Tuning a minibinder against a cyclic nucleotide-binding protein

The target is a cyclic nucleotide-binding domain-containing protein from Bacteroidota.

Target sequence: MQAETLLKQHLLKFCTLTDEQFAYIYSHFRPHSFKKGQVVIAPGDTVDREHFVVSGCMKTYYTNNDLKIFILQFAMPTWWASDYNSLQNKVKATITVDCITDVETLSLNNADREKLCDELHQFERFFRRRSNKGYVAANKRLLSFMNNDAKGRYDDLMRLYPELYNIVPKQLIAAYLGVSRETLSRLGQKKHA

Starting binder sequence: MKLSKRNRDLIEHLELLILYYYGGHPNYRKLKKKLDKAIERIRKRDADGDDDDDDDDDAFFFQ

The predicted pose of the binder on its target:
């Protein structure tokens, strides 16, 4: 699906737009192509934009001093990726965003996002509604992490995002769930019919 | 007192998720303080239980 069409369909899930309004919004987005393994945000970067994923898959993660990776988020097509703490609070990035596959994105810098929100009530409505949906999803993930065991977290992932399991290497799925690769292997043996 | 490796990793993961989602949120300090109290209760329980291999599949915090 073309990037422009995918973004339009995504925006229309949250607000109404004329063709002229969408064209104006789209004119502020910049296309990017990244190769598998390419780093989009590195620790220490100044972060001034977010990426709408058109194709492929990205991961957001923290690497500690022992080189252990903690997966914070994946991003598939129609998802958004950035270091939002850095973007919102104007601090340097502490996390990495890189590409699990070849990736195409549309980026929107923070200044243009604010401009669009100021100029178009419809875009502010989109941004508010998207943000509310993101808040609900974040709460659900934190509650799952605090209250569920490994099987419960696995079952939630399989119910919500089964396509991730087929796209993302299993070691990264294990890191996302906070389990060992061996534990993930045992959990996956109980495939649902 | 020492936590098991699995529990240390889960706590670190949870702290990173809270920072990632809520680092700029006004309630972050209150949430972090509540998390720190929960960690201390877990630390005391692990010391009494004396085992790193204890039932790690159970819920990490309160049920």

Nothing here was measured in a lab: every structure and every outcome is a computed prediction.

The first mutant, Y20Q+F61W, is a poorer predicted binder than the starting design. The binder's Tyr20, on its first helix, rests against the target's Thr60, Leu72 and Gln73, while Phe61, in its tail, meets the target's Met146. The mutant cannot be placed reliably, so its contacts are unknown. Glutamine may be a poor substitute for a broad ring, though the bulkier tryptophan could also contribute. The starting design remains the incumbent, the best so far.

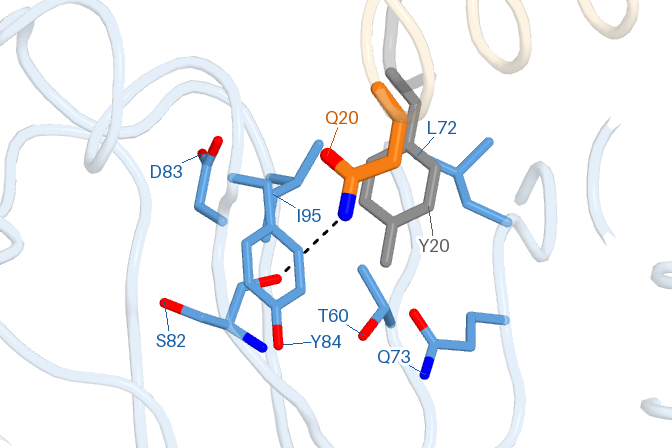
Y20Q near the target's Thr60, Leu72 and Gln73, with the old side chain in gray, the new one in orange and target residues in blue. Each close-up shows one of several predicted models, with close polar atoms joined by dashes; only those that persist from model to model count as bonds in the text.

L10F+Y22F scores about level with the incumbent and is set aside. Both positions lie on the first helix. Phe10 keeps leucine's contact with the target's Phe145 but loses Gly178. Phe22, lacking tyrosine's hydroxyl, gives up a hydrogen bond to the target's Asn139, holds on to Tyr135 and Leu142, and adds Ala138. That hydrogen bond looks dispensable.

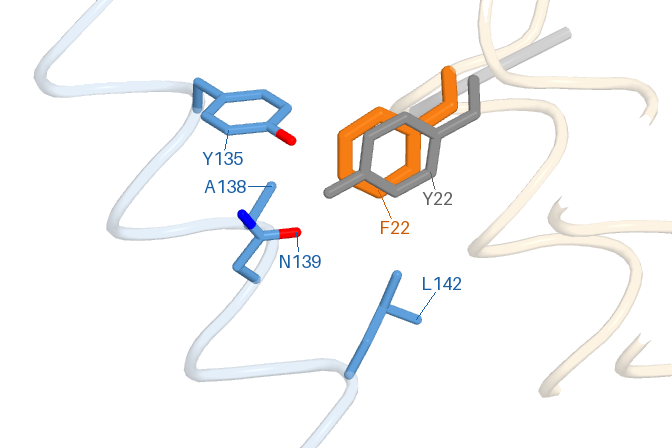
Y22F beside the target's Tyr135, Ala138, Asn139 and Leu142.

Y20E+Y22V is expected to be a much weaker binder, and no dependable complex emerges. Glutamate would bring a charge up to the target's Leu72, and valine is probably too short to span Tyr135 and Leu142 as a ring does. Either could account for the drop.

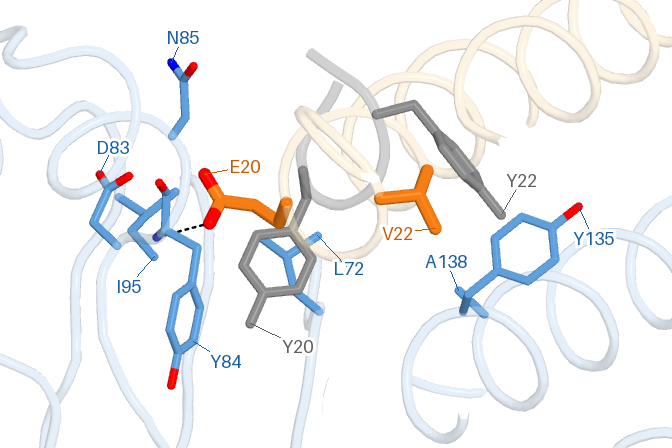
Y20E+Y22V with the target's Leu72, Tyr84, Tyr135 and Ala138.

With A59S+F61Y, predicted binding hardly moves. Near the binder's C-terminus, Ala59 only grazes the target's Asp149, and serine finds no lasting partner. Tyr61 leans on Asp149 where phenylalanine met Met146. Trading these outlying contacts seems to matter little, and the incumbent stays.

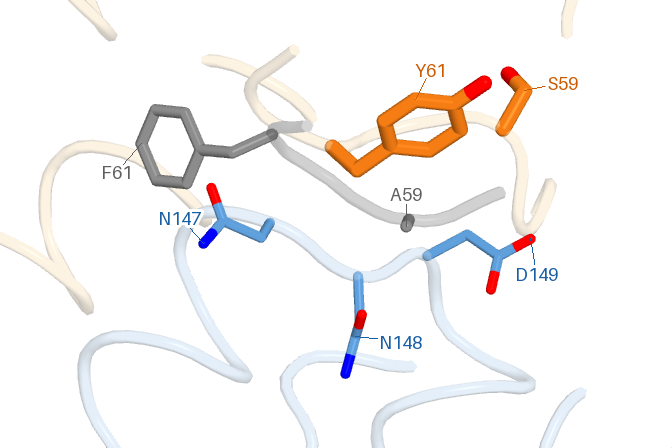
F61Y+A59S near the target's Asn147, Asn148 and Asp149, with the old binder laid onto the new pose.

E12I+G24L scores below the incumbent. The binder's Glu12 hydrogen-bonds to the target's Asn64 and lies against Phe70, while Gly24, in the loop after the first helix, skims Asn85 and Asn89. The mutant's placement is too uncertain to read. Isoleucine cannot make that hydrogen bond, and leucine may strain a turn suited to flexible glycine, but the two effects cannot be separated.

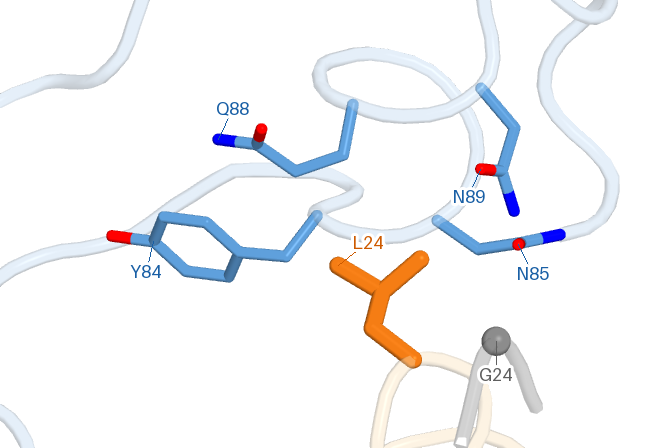
G24L near the target's Tyr84, Asn85, Gln88 and Asn89.

H13A+F60Y is a far poorer predicted binder, with no trustworthy docking. The binder's His13 sits among the target's aromatic Phe70, Phe145 and Tyr176 and hydrogen-bonds to the backbone of Ile71. Alanine can neither fill that space nor supply a polar side chain. Since the binder's Phe60 only brushes Phe145, losing the histidine is the likelier cause, though it was not tested alone.

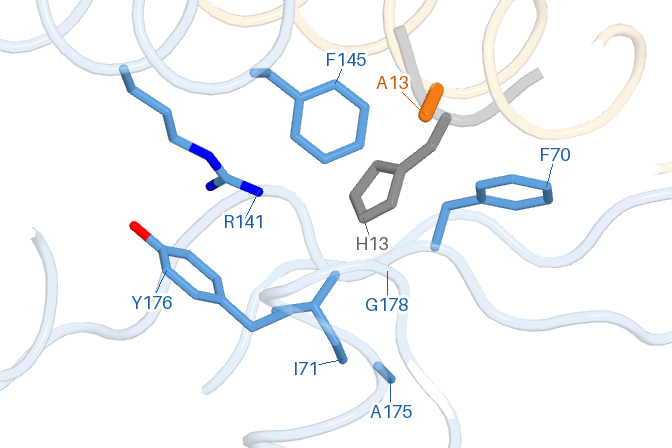
H13A among the target's Phe70, Ile71, Phe145 and Tyr176.

L14F+A59E leaves the prediction essentially unchanged and is not kept. On the first helix, Leu14 touches the target's Met146, and phenylalanine extends that reach to Leu142 and Phe145. Glu59 holds no contact with the target. The greasy patch evidently has room for a ring, but the contacts don't explain why wider coverage brings no gain.

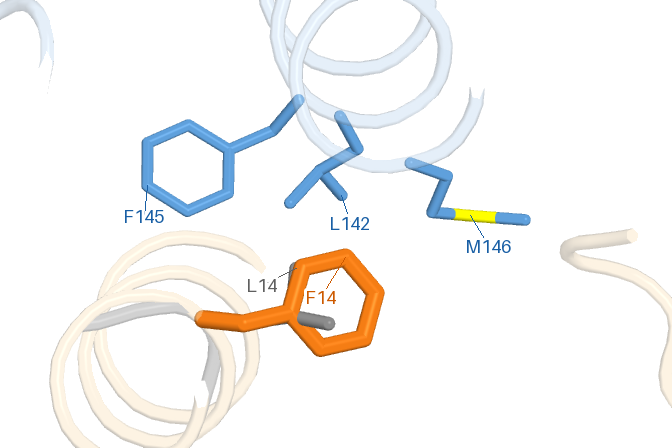
L14F against the target's Leu142, Phe145 and Met146.

L10M+E12V also ties with the incumbent, which stays. Met10 keeps the target's Phe145 and lets go of Gly178. Val12 still meets Phe70 but cannot bond to Asn64, and elsewhere the binder's Asp56 picks up a hydrogen bond to the target's Thr183. The Asn64 bond therefore appears optional, which shifts some suspicion for the E12I+G24L loss onto position 24.

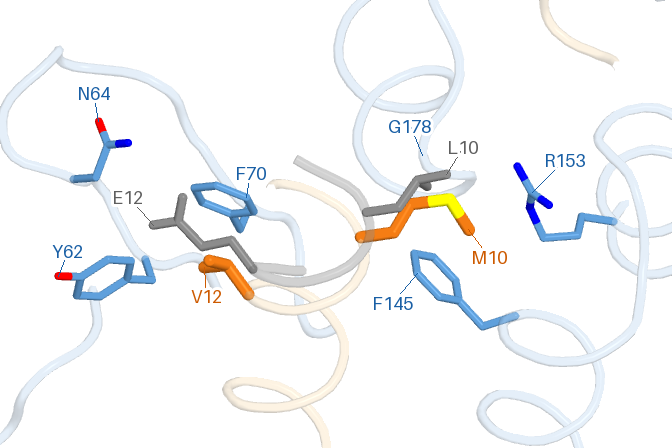
L10M+E12V with the target's Asn64, Phe70, Phe145 and Gly178.

Y22F+L35V is a better predicted binder and becomes the incumbent. Phe22 again lacks the hydrogen bond, but lies against the target's Tyr135, Ala138, Asn139 and Leu142. On the second helix, Leu35 had no stable partner, whereas Val35 reaches the target's Leu142 and Met146.

The whole binder shifts. Its Tyr21 gains a hydrogen bond to the backbone of the target's Leu72, and its His25 and Asn27 engage Tyr135. In exchange, its Leu10, His13 and Leu17 leave the target's Gly178, Tyr176 and Leu142, respectively. The smaller valine may let the second helix settle closer. Y22F brought no gain alongside L10F, which hints at valine's importance without isolating it.

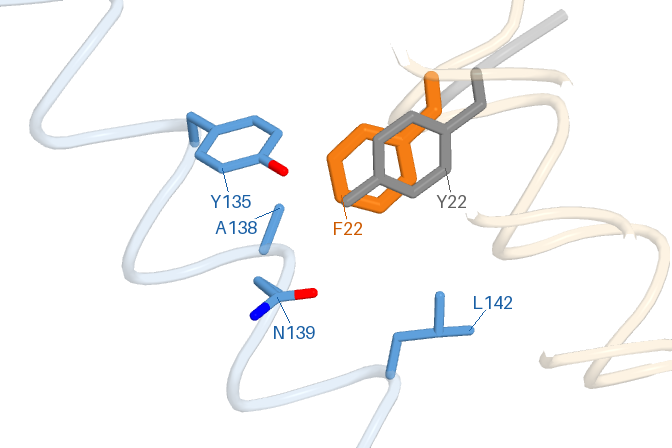
Y22F against the target's Tyr135, Ala138, Asn139 and Leu142.

A38T+F62K scores much like the new incumbent and goes no further. Thr38, on the second helix, touches the target's Met146 just as alanine did, and tail position 62 stays free of the target as either phenylalanine or lysine. The binder's Tyr21 loses a hydrogen bond to the target's Arg141 at no apparent cost.

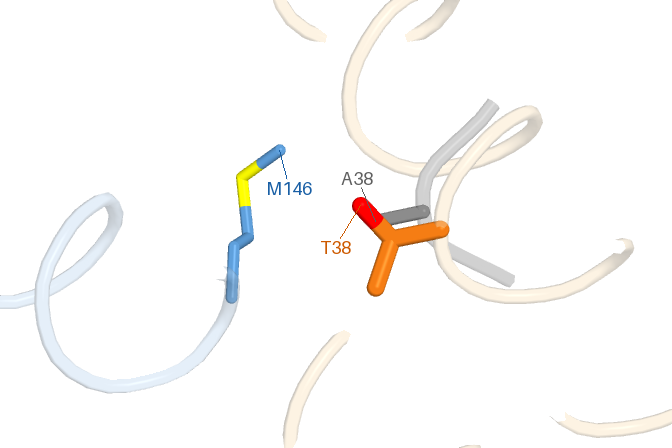
A38T beside the target's Met146.

L10F+E12Q makes no real difference to predicted binding, so the incumbent holds. Phe10 adds the target's Arg153 to its contact with Phe145, and the binder's Ile18 now meets Leu142. Gln12 preserves both the hydrogen bond to the target's Asn64 and the contact with Phe70, suggesting that this position needs no negative charge.

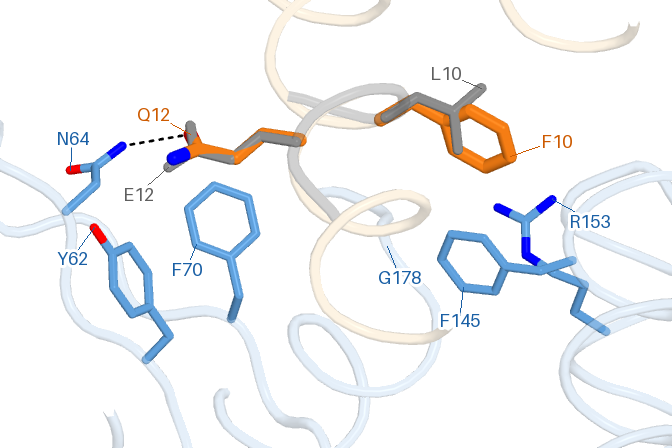
E12Q+L10F with the target's Asn64, Phe70, Phe145 and Arg153.

L16F+F22L falls far below the incumbent, and the prediction settles on no clear complex. The binder's Leu16, midway along the first helix, fits against the target's Tyr62 and Phe70, where a ring may be too bulky. Leucine at 22 removes the flat face that lay against Tyr135 and Leu142. Both mutants lacking a ring at 22 fare badly, though each carries a second mutation.

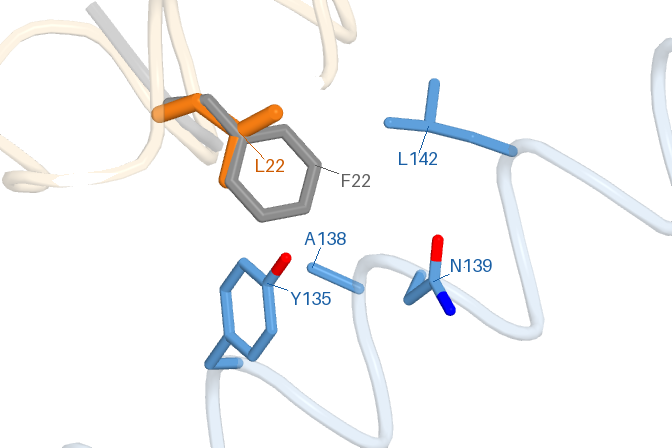
F22L near the target's Tyr135, Ala138, Asn139 and Leu142.

G23Q+V35M is expected to be a weaker binder. The binder's loop residue Gly23 made a backbone hydrogen bond to the target's Asn89, whereas glutamine merely brushes Asn85. Met35 loses the target's Leu142 and scarcely reaches Met146. The binder moves, and although its Tyr20 gains a hydrogen bond to the target's Gln73, its Tyr21 loses bonds to Gln73 and Arg141. A longer side chain at 35 may undo valine's close fit, or the loop may need its glycine.

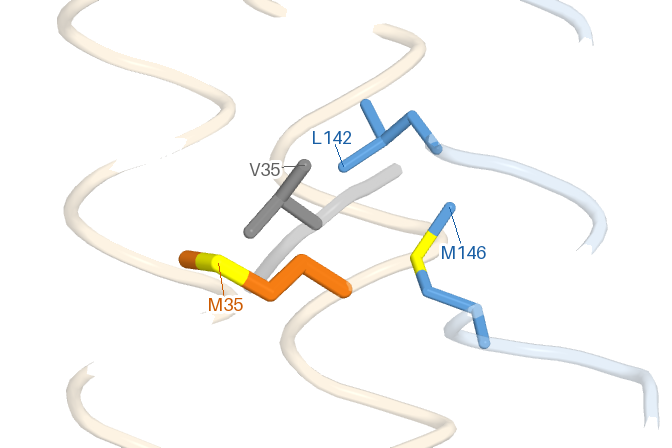
V35M near the target's Leu142 and Met146.

L10F+Y21F scores above the incumbent and replaces it. Phe10 again reaches from the target's Phe145 to Arg153, and the binder's Ile18 meets Leu142. Near the end of the first helix, Tyr21 had hydrogen-bonded to the target's Gln73, Arg141 and Leu72 backbone. Phe21 forfeits all of these, yet nestles against Gln73, Ala138 and Arg141.

A buried hydroxyl must shed its water, so its bonds may have earned little. L10F was neutral with its earlier partners, which points toward Y21F or the combination.

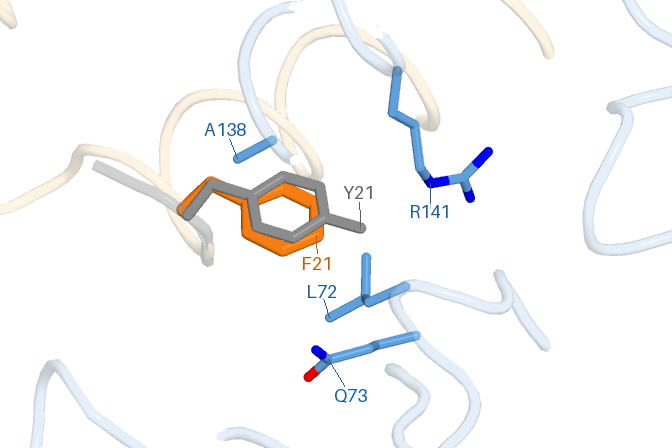
Y21F among the target's Leu72, Gln73, Ala138 and Arg141.

I18L+N27A is expected to be a stronger binder and takes over as incumbent. Leu18, on the first helix, touches the target's Leu142 as isoleucine did. On the second helix, Ala27 replaces asparagine's hydrogen bond to the target's Tyr135 with a nonpolar contact, and the binder's Leu31 also reaches Leu142. Both new residues favor helices more than the old ones, so a steadier fold and snugger fit are plausible, though neither mutation can take sole credit.

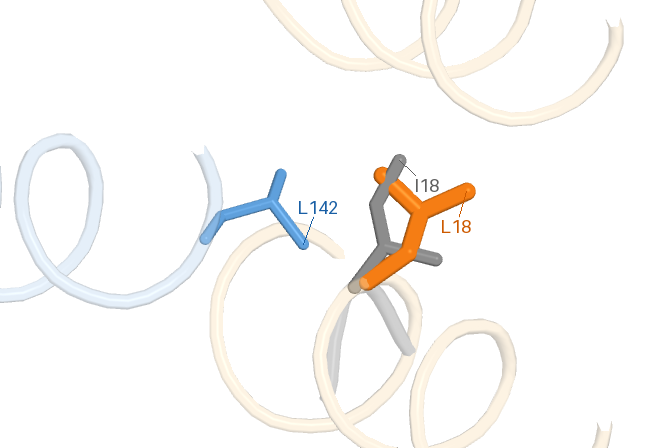
I18L against the target's Leu142.

F10Y+V35W is a much poorer predicted binder. Tyr10 adds a hydrogen bond to the backbone of the target's Phe145 but loses Arg153. Trp35 keeps neither of valine's partners, Leu142 and Met146. The binder shifts, gaining some contacts while its Phe21, Phe22 and His25 part from the target's Gln73, Asn139 and Tyr135, respectively. Tryptophan is probably too large, consistent with leucine and methionine also making little contact from this position, though Tyr10 may share the blame.

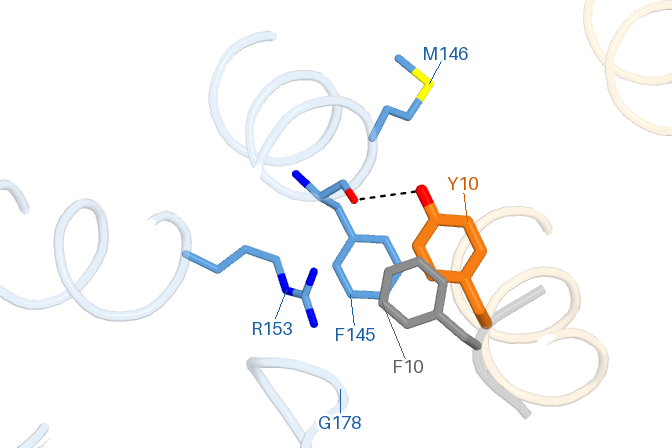
F10Y near the target's Phe145, Met146 and Arg153.

F61V+F62W scores on a par with the incumbent and is not adopted. In the binder's tail, Phe61 skims the target's Asn147, Asn148 and Asp149, and Phe62 skims Asn147. Neither replacement holds a contact, so these residues seem to contribute little.

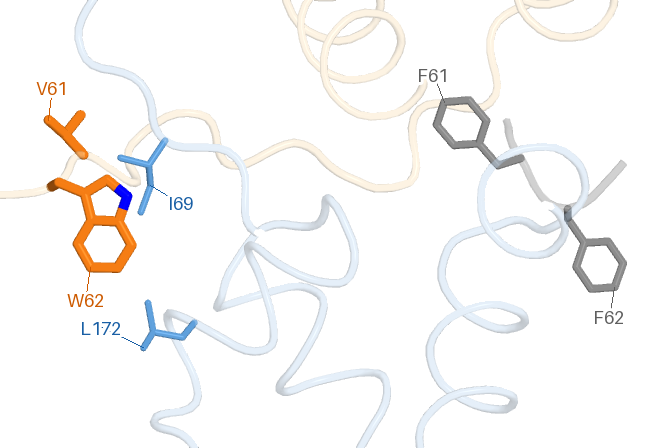
F61V+F62W with the target's Ile69 and Leu172, the old binder laid onto the new pose.

The best design overall is the I18L+N27A mutant, which carries L10F+I18L+Y21F+Y22F+N27A+L35V relative to the start. It is a far better predicted binder than the starting design, and its interface is modelled with confidence.

Final binder sequence: MKLSKRNRDFIEHLELLLLYFFGGHPAYRKLKKKVDKAIERIRKRDADGDDDDDDDDDAFFFQ

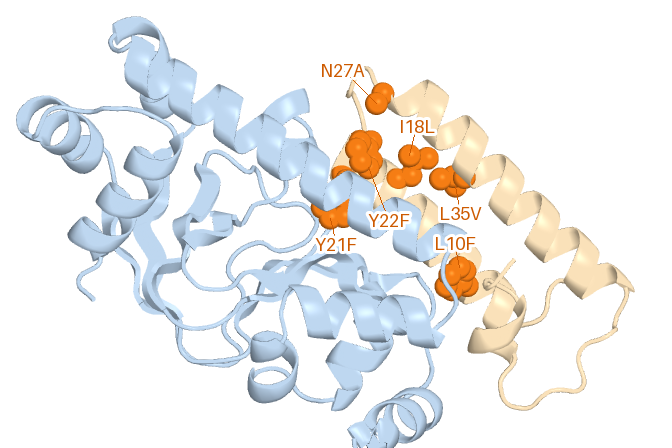
The final complex, with the target in pale blue, the binder in pale orange and side chains that differ from the start as orange spheres.

For this target, the predictions favor a largely nonpolar first helix laid across the target's Phe70, Leu72 and the helix running from Tyr135 to Met146. On the binder, that means rings at 20, 21 and 22, with phenylalanine at the latter two, and hydrophobic residues at 10, 14, 16, 17 and 18. His13 is worth keeping for its aromatic neighbors and its bond to the target's Ile71 backbone. On the second helix, the favored design has compact Ala27 against the target's Tyr135 and Val35 against Leu142 and Met146.

The binder's Asp9 and Asp55 form modelled salt bridges with the target's Lys68 and Arg186, but neither was varied. Position 12 accepts glutamate, glutamine or valine, and changes at 59, 61 and 62 offer little. Because mutations came in pairs, the warnings are inferences: avoid removing the rings at 13, 20 and 22, adding bulk at 16 or 35, or replacing the glycines at 23 and 24. Here the predictions tend to favor a close nonpolar fit over additional hydrogen bonds.